The starting design is a 65-residue minibinder that lays its second and third helices against a largely helical face of a pectinesterase inhibitor domain-containing protein from peanut (Arachis hypogaea).

Target sequence: MIQICHTIATERAKCMDIMKSNPKMLSAKNIVQLSQAILELGMNKGKEGQKFLTELAKKSKSLALQQCTGFDYDSIVGSFKSALGEIKEDPMTANYDAKVTSDGPDTCNKGMANEKIVNPAITELSKEIRLLSGIAFATTNFIPNKN

Starting design: MYEELIDEAIEVVRAVKGDLSPAAVRVYRALLRRYLDFVRQYTSDPEVRRRRLRRQGERVAHRYR

Computed backbone of the complex, before any changes:
Amino acid sequence: MIQICHTIATERAKCMDIMKSNPKMLSAKNIVQLSQAILELGMNKGKEGQKFLTELAKKSKSLALQQCTGFDYDSIVGSFKSALGEIKEDPMTANYDAKVTSDGPDTCNKGMANEKIVNPAITELSKEIRLLSGIAFATTNFIPNKN
Amino acid sequence: MYEELIDEAIEVVRAVKGDLSPAAVRVYRALLRRYLDFVRQYTSDPEVRRRRLRRQGERVAHRYR
Repeated sequence: MIQICHTIATERAKCMDIMKSNPKMLSAKNIVQLSQAILELGMNKGKEGQKFLTELAKKSKSLALQQCTGFDYDSIVGSFKSALGEIKEDPMTANYDAKVTSDGPDTCNKGMANEKIVNPAITELSKEIRLLSGIAFATTNFIPNKN
Repeated sequence: MYEELIDEAIEVVRAVKGDLSPAAVRVYRALLRRYLDFVRQYTSDPEVRRRRLRRQGERVAHRYR
């Protein structure tokens, strides 16, 4: 737990808070179970964030917001889900999928900035997804690979 | 060669998807390059790189409709 959050380098306190507040992470008995709990949390956070962005998109004609709630968040949810499905059979590729979930919030942020939209709720959502991606990447790095 | 591995993985995508538009080929090649760059940090073994990239071709081909 502490070793994983230490490798994050930034937002270590927030990493510890997330890991200490989640029952599945607290009850995990090995690194695979811990990885699964983190990936599930990230996937669920992506789904919740996508619902929020979809509601905002109903009130706006922003192409960036439509891209965020569409492709960008589909990619976040899909990559976390893919990593969950792969974790036992191909930990290396699960580790890759955990890392690339950060592409979604990065692309969303760039699109919003290009349209000069500043929304703190979207900014905080992006930071949380990136943090969960980083925690998942750091955690899955500890899983031994078959090849 | 790096591009030869990508070419092989693209043929795996074609085996699953059939004909690909030039735009689709560019998207799949970009996805496969990023994965290969990640695999190259993991191992220097060319046969591991080839096997993993071909498997990734199958995965991305089934992922997108």

Every structure and binding outcome here is computed rather than measured.

From binder helix 2, Tyr35, Phe38, Val39 and Tyr42 gather around target Met92, the first two also meeting Tyr96, while Arg34 pairs with target Asp103. From helix 3, Arg52 and Arg59 form salt bridges with target Asp90 and Glu86, respectively, and Arg63 hydrogen-bonds to target Ser82. Each variant is compared with the parent sequence, the best design up to that point.

## Arg51Gln

Arg51Gln, in helix 3, leaves predicted binding about the same and is not kept. The arginine only grazes target Asn147 and the glutamine finds no lasting partner, suggesting a peripheral position.

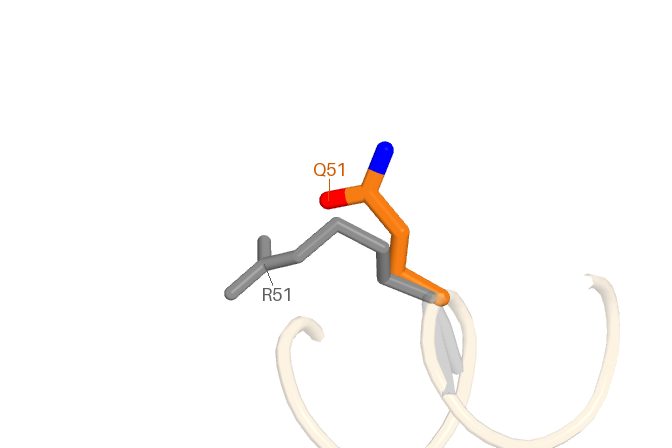
Arg51Gln, with the old binder laid onto the new pose, the old side chain gray and the new orange; target residues, blue in close-ups, are too distant to draw. These views use one predicted model apiece and draw its polar contacts as dashes; only those that persist from model to model count as bonds in the text.

## Arg34Ala

Arg34Ala, in helix 2, is predicted to impair binding, so the parent sequence stands. Arginine lies against target Tyr96 and Val100 and pairs with Asp103, whereas alanine merely brushes Tyr96. The lost reach and charge probably both matter.

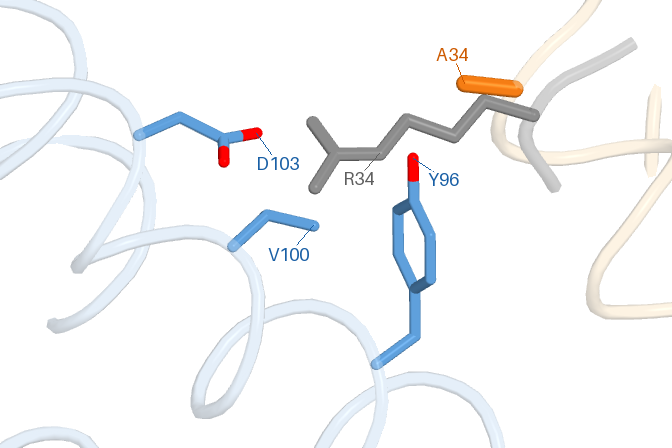
Arg34Ala with target Tyr96, Val100 and Asp103.

## Arg52Gln

The helix 3 variant Arg52Gln is expected to be a stronger binder and becomes the parent sequence. Still resting on target Met92, the side chain trades its Asp90 salt bridge for hydrogen bonds to Asp90 and Thr93. The shorter amide, both donor and acceptor, seems to suit this spot better. Among other shifts, binder Val27 now meets target Phe71, and binder Gln56 hydrogen-bonds to target Asp97.

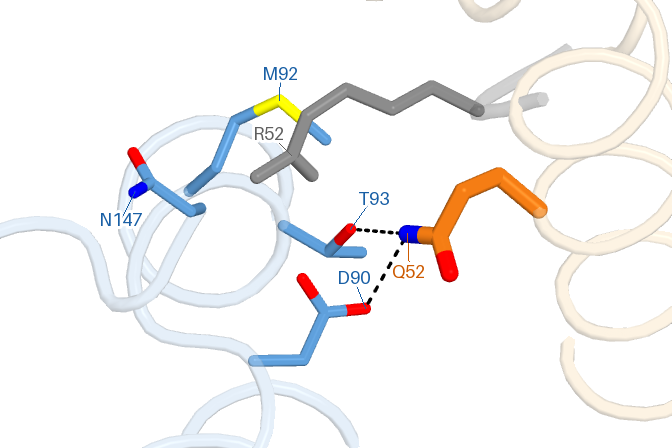
Arg52Gln with target Asp90, Met92, Thr93 and Asn147.

## Arg59Phe

With Arg59Phe in helix 3, predicted binding is far weaker, and the mutation is dropped. The arginine bridges target Glu86 and Asp90, which a phenyl ring cannot do. That is the likely cause, though the variant cannot be placed on the target reliably.

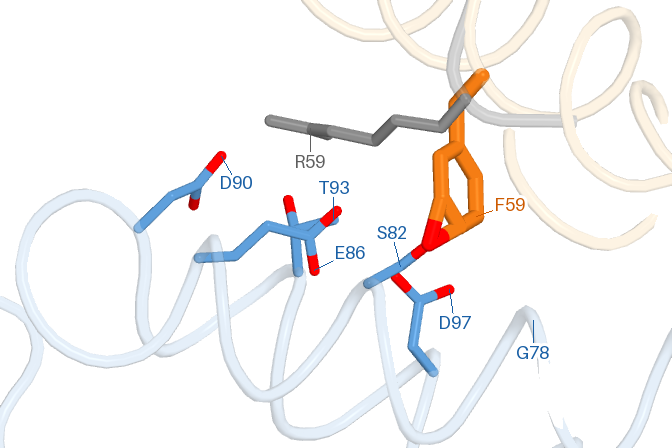
Arg59Phe with target residues including Glu86, Asp90 and Asp97.

## Gln56Met

Gln56Met, also in helix 3, is predicted to destabilize the complex and is set aside. Methionine settles against target Tyr96 but gives up the hydrogen bond to Asp97. The added nonpolar contact apparently does not repay that loss.

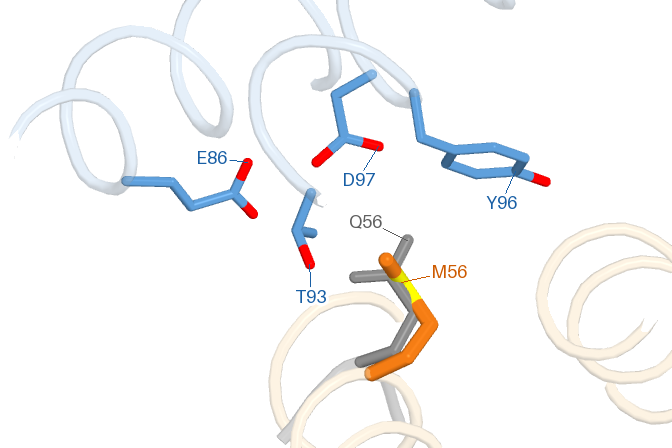
Gln56Met with target Glu86, Thr93, Tyr96 and Asp97.

## Arg34Lys

Arg34Lys is predicted to improve binding and joins Gln52 in the parent sequence. Lysine keeps the salt bridge to target Asp103 and the packing against Tyr96, while letting go of Val100. That contact therefore looks dispensable, but the contacts do not explain lysine's advantage.

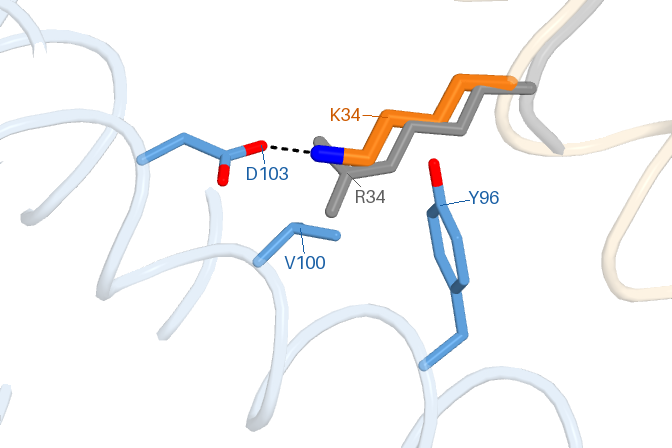
Arg34Lys with target Tyr96, Val100 and Asp103.

## Leu31Phe

Leu31Phe, in helix 2, is expected to give a much weaker binder and is not retained. Leucine only skims target Tyr96. The phenylalanine reaches target Phe71, but binder Val27 loses that same ring and binder Tyr64 leaves target Asp74. The extra bulk may be displacing useful contacts.

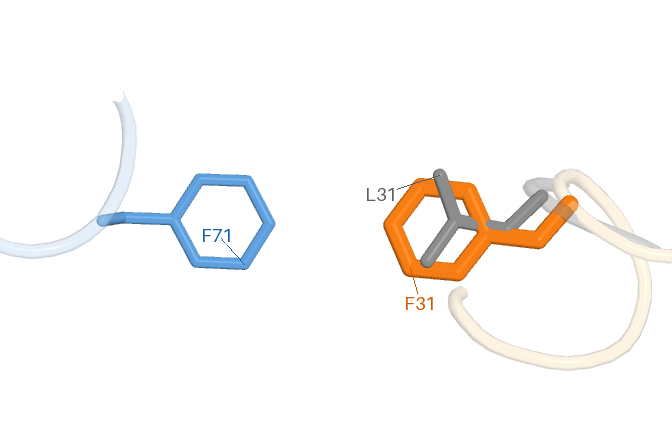
Leu31Phe beside target Phe71.

## Phe38Ile

Phe38Ile, in helix 2, is predicted to impair binding severely, so phenylalanine stays. Its ring lies against target Met92 and Tyr96, a surface that the shorter, branched isoleucine probably cannot cover. The variant's modelled position is too uncertain to read contacts from.

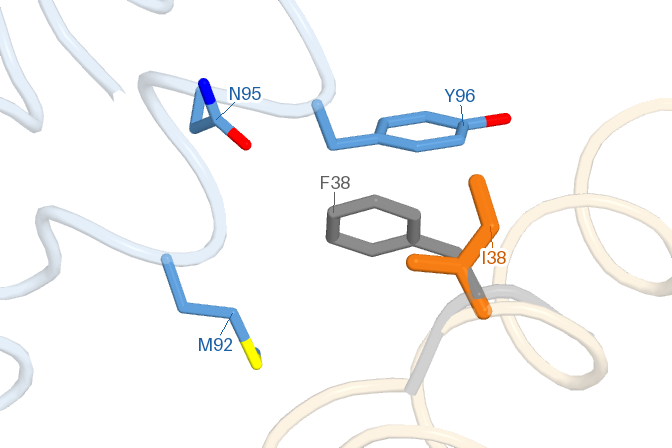
Phe38Ile, with the variant laid onto the earlier design's pose, beside target Met92, Asn95 and Tyr96.

## Gln56Arg

Predicted binding is much weaker with Gln56Arg, and the parent sequence is unchanged. The new contacts look attractive: salt bridges to target Glu86 and Asp97 and packing against Tyr96 replace the hydrogen bond to Asp97. However, binder Tyr35 loses its backbone hydrogen bond with target Tyr96, Arg63 its bond to target Ser82, and Val27 its contact with target Phe71. Accommodating the longer side chain may unsettle the wider interface.

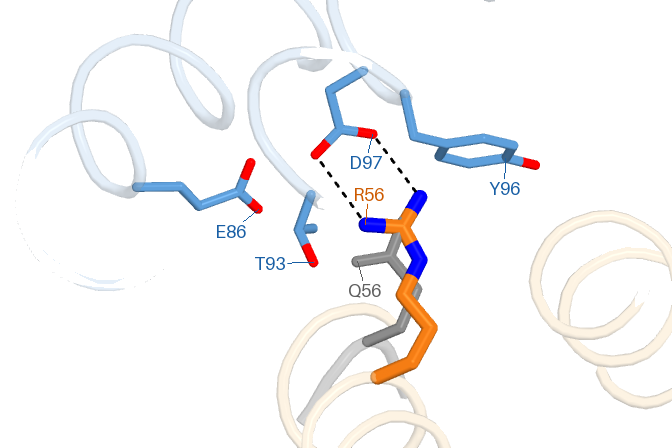
Gln56Arg with target Glu86, Thr93, Tyr96 and Asp97.

## Arg63Glu

Arg63Glu, at the end of helix 3, is predicted to destabilize the complex greatly and is discarded. The arginine rests on target Gly78 and Ser79, hydrogen-bonds to Ser79 and Ser82, and pairs with Asp97. Glutamate forfeits all of this and sits near target Glu86, where repulsion probably adds to the cost.

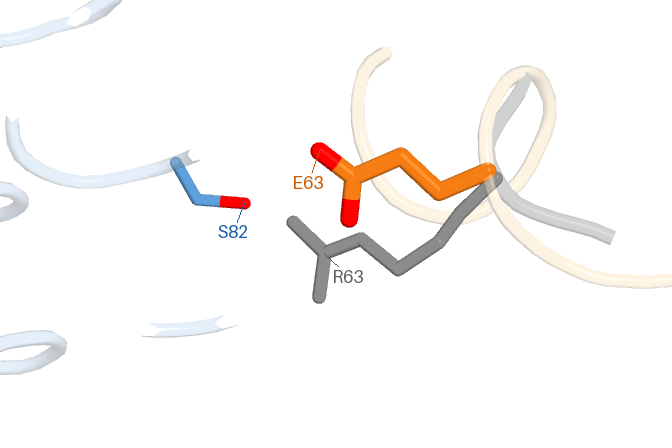
Arg63Glu, with the old binder laid onto the new pose, beside target Ser82.

## Lys34Glu

The Lys34Glu variant is expected to be a far weaker binder, so lysine remains. Glutamate still lies against target Tyr96 and even hydrogen-bonds to it, but the Asp103 salt bridge becomes a meeting of like charges. Together with the alanine result, this suggests that the position needs a positive charge.

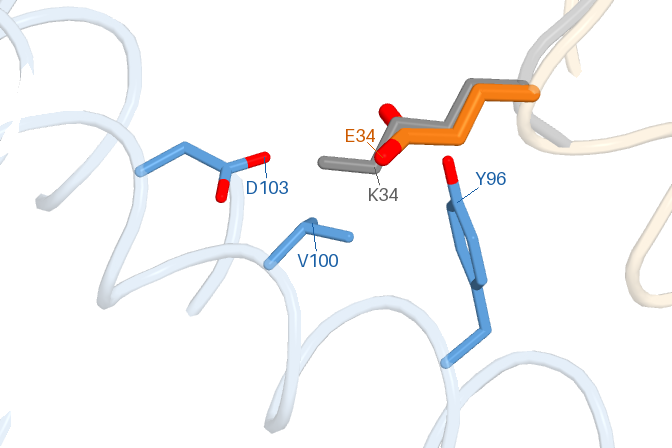
Lys34Glu with target Tyr96, Val100 and Asp103.

## Gln56Ala

Gln56Ala is predicted to impair binding sharply and is not carried forward. Alanine loses the hydrogen bond to target Asp97 and finds no other partner, while binder Arg59 switches a salt bridge from target Asp90 to Asp97. Since methionine and arginine also fall short, glutamine's moderate length and neutral polar tip appear to matter together.

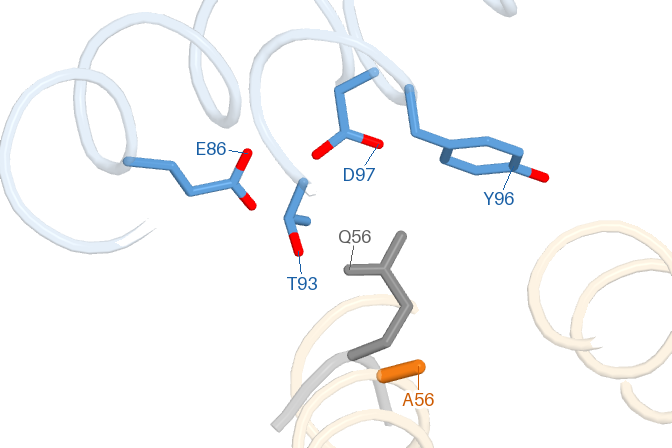
Gln56Ala with target Glu86, Thr93, Tyr96 and Asp97.

## Arg63His

Arg63His makes predicted binding far weaker, and arginine is retained. Histidine makes only glancing contact with target Gly78 and Ser82, without the serine hydrogen bonds or the Asp97 salt bridge. Avoiding a negative charge thus seems insufficient, and the site probably needs arginine's reach and charged donor group.

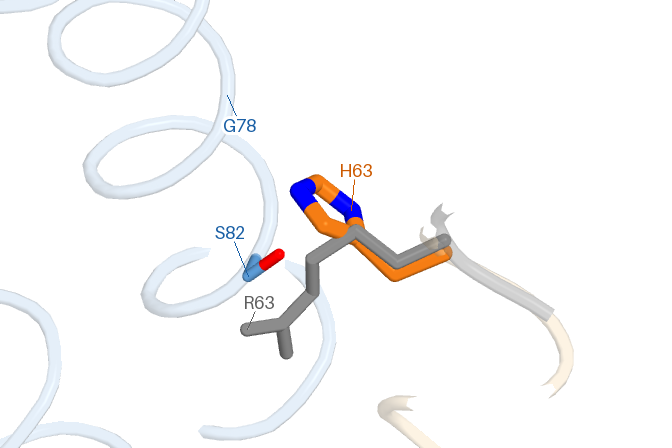
Arg63His, with the old binder laid onto the new pose, beside target Gly78 and Ser82.

## Gln52Arg

The reversion Gln52Arg is predicted to destabilize the complex markedly, so glutamine stays. Arginine keeps the packing against target Met92 and recovers the Asp90 salt bridge, at the expense of the hydrogen bonds to Asp90 and Thr93. The preference for glutamine therefore holds with binder Lys34 present too.

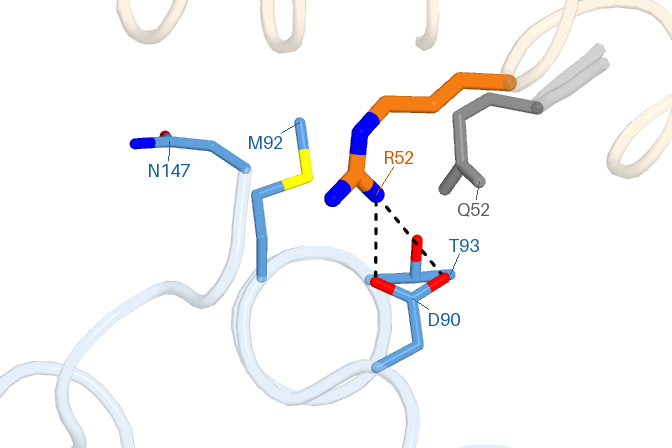
Gln52Arg with target Asp90, Met92, Thr93 and Asn147.

## Tyr42Ile

Tyr42Ile, in helix 2, is expected to yield a much weaker binder and is dropped. Both side chains rest on target Met92, so the contacts leave the difference unexplained. A flat aromatic ring may cover methionine better than a branched chain does.

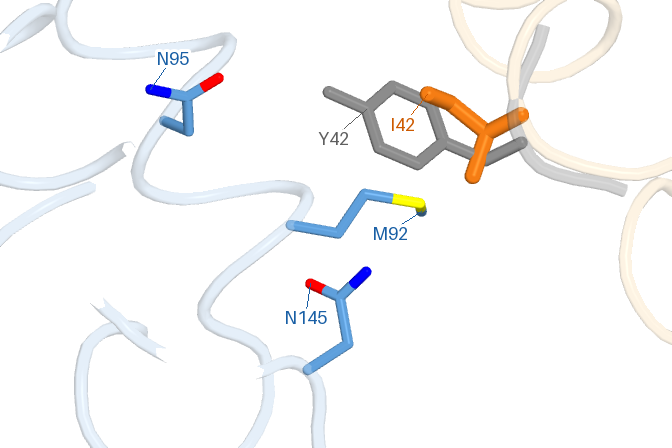
Tyr42Ile with target Met92, Asn95 and Asn145.

## Val25Asp

Val25Asp, in helix 2, is predicted to stabilize the complex and is kept. Neither residue holds a persistent contact with the target, so the interface offers no explanation. An acid early in the helix might interact favorably with the helix dipole or nearby binder arginines, but that is conjecture.

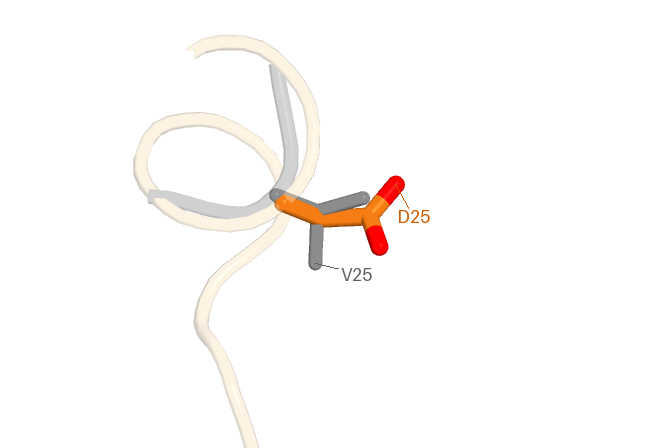
Val25Asp, with no target residue near enough to draw.

## What the target asks of a binder

The best design carries Val25Asp, Arg34Lys and Arg52Gln, and its predicted binding is far stronger than that of the starting design, with a confidently modelled interface.

Final design: MYEELIDEAIEVVRAVKGDLSPAADRVYRALLRKYLDFVRQYTSDPEVRRRQLRRQGERVAHRYR

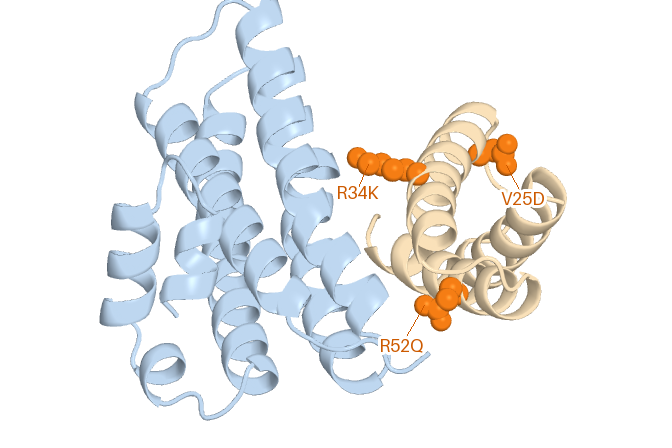
The final complex, with the target pale blue, the binder pale orange and the side chains changed by Val25Asp, Arg34Lys and Arg52Gln as orange spheres.

On binder helix 2, the predictions favor the aromatic Phe38 and Tyr42 over target Met92, and a positive residue at 34, preferably lysine, facing target Asp103. Binder Tyr35 engages target Thr93 and Tyr96, and binder Val27 and Tyr64 meet target Phe71, though no mutation tests these three. Away from the interface, aspartate is preferred to valine at 25.

On helix 3, they favor neutral amides at 52 and 56, bonding to target Asp90, Thr93 and Asp97. Arginine is preferred at 59, for target Glu86 and Asp90, and at 63, for target Ser79, Ser82 and Asp97.

They disfavor acids at 34 or 63, alanine at 34 or 56, added bulk at 31, isoleucine in place of the rings at 38 and 42, and rings in place of the arginines at 59 and 63. Although this face of the target is acidic, more positive charge does not always help: at both 52 and 56, the predictions prefer a hydrogen-bonding glutamine to a salt-bridging arginine.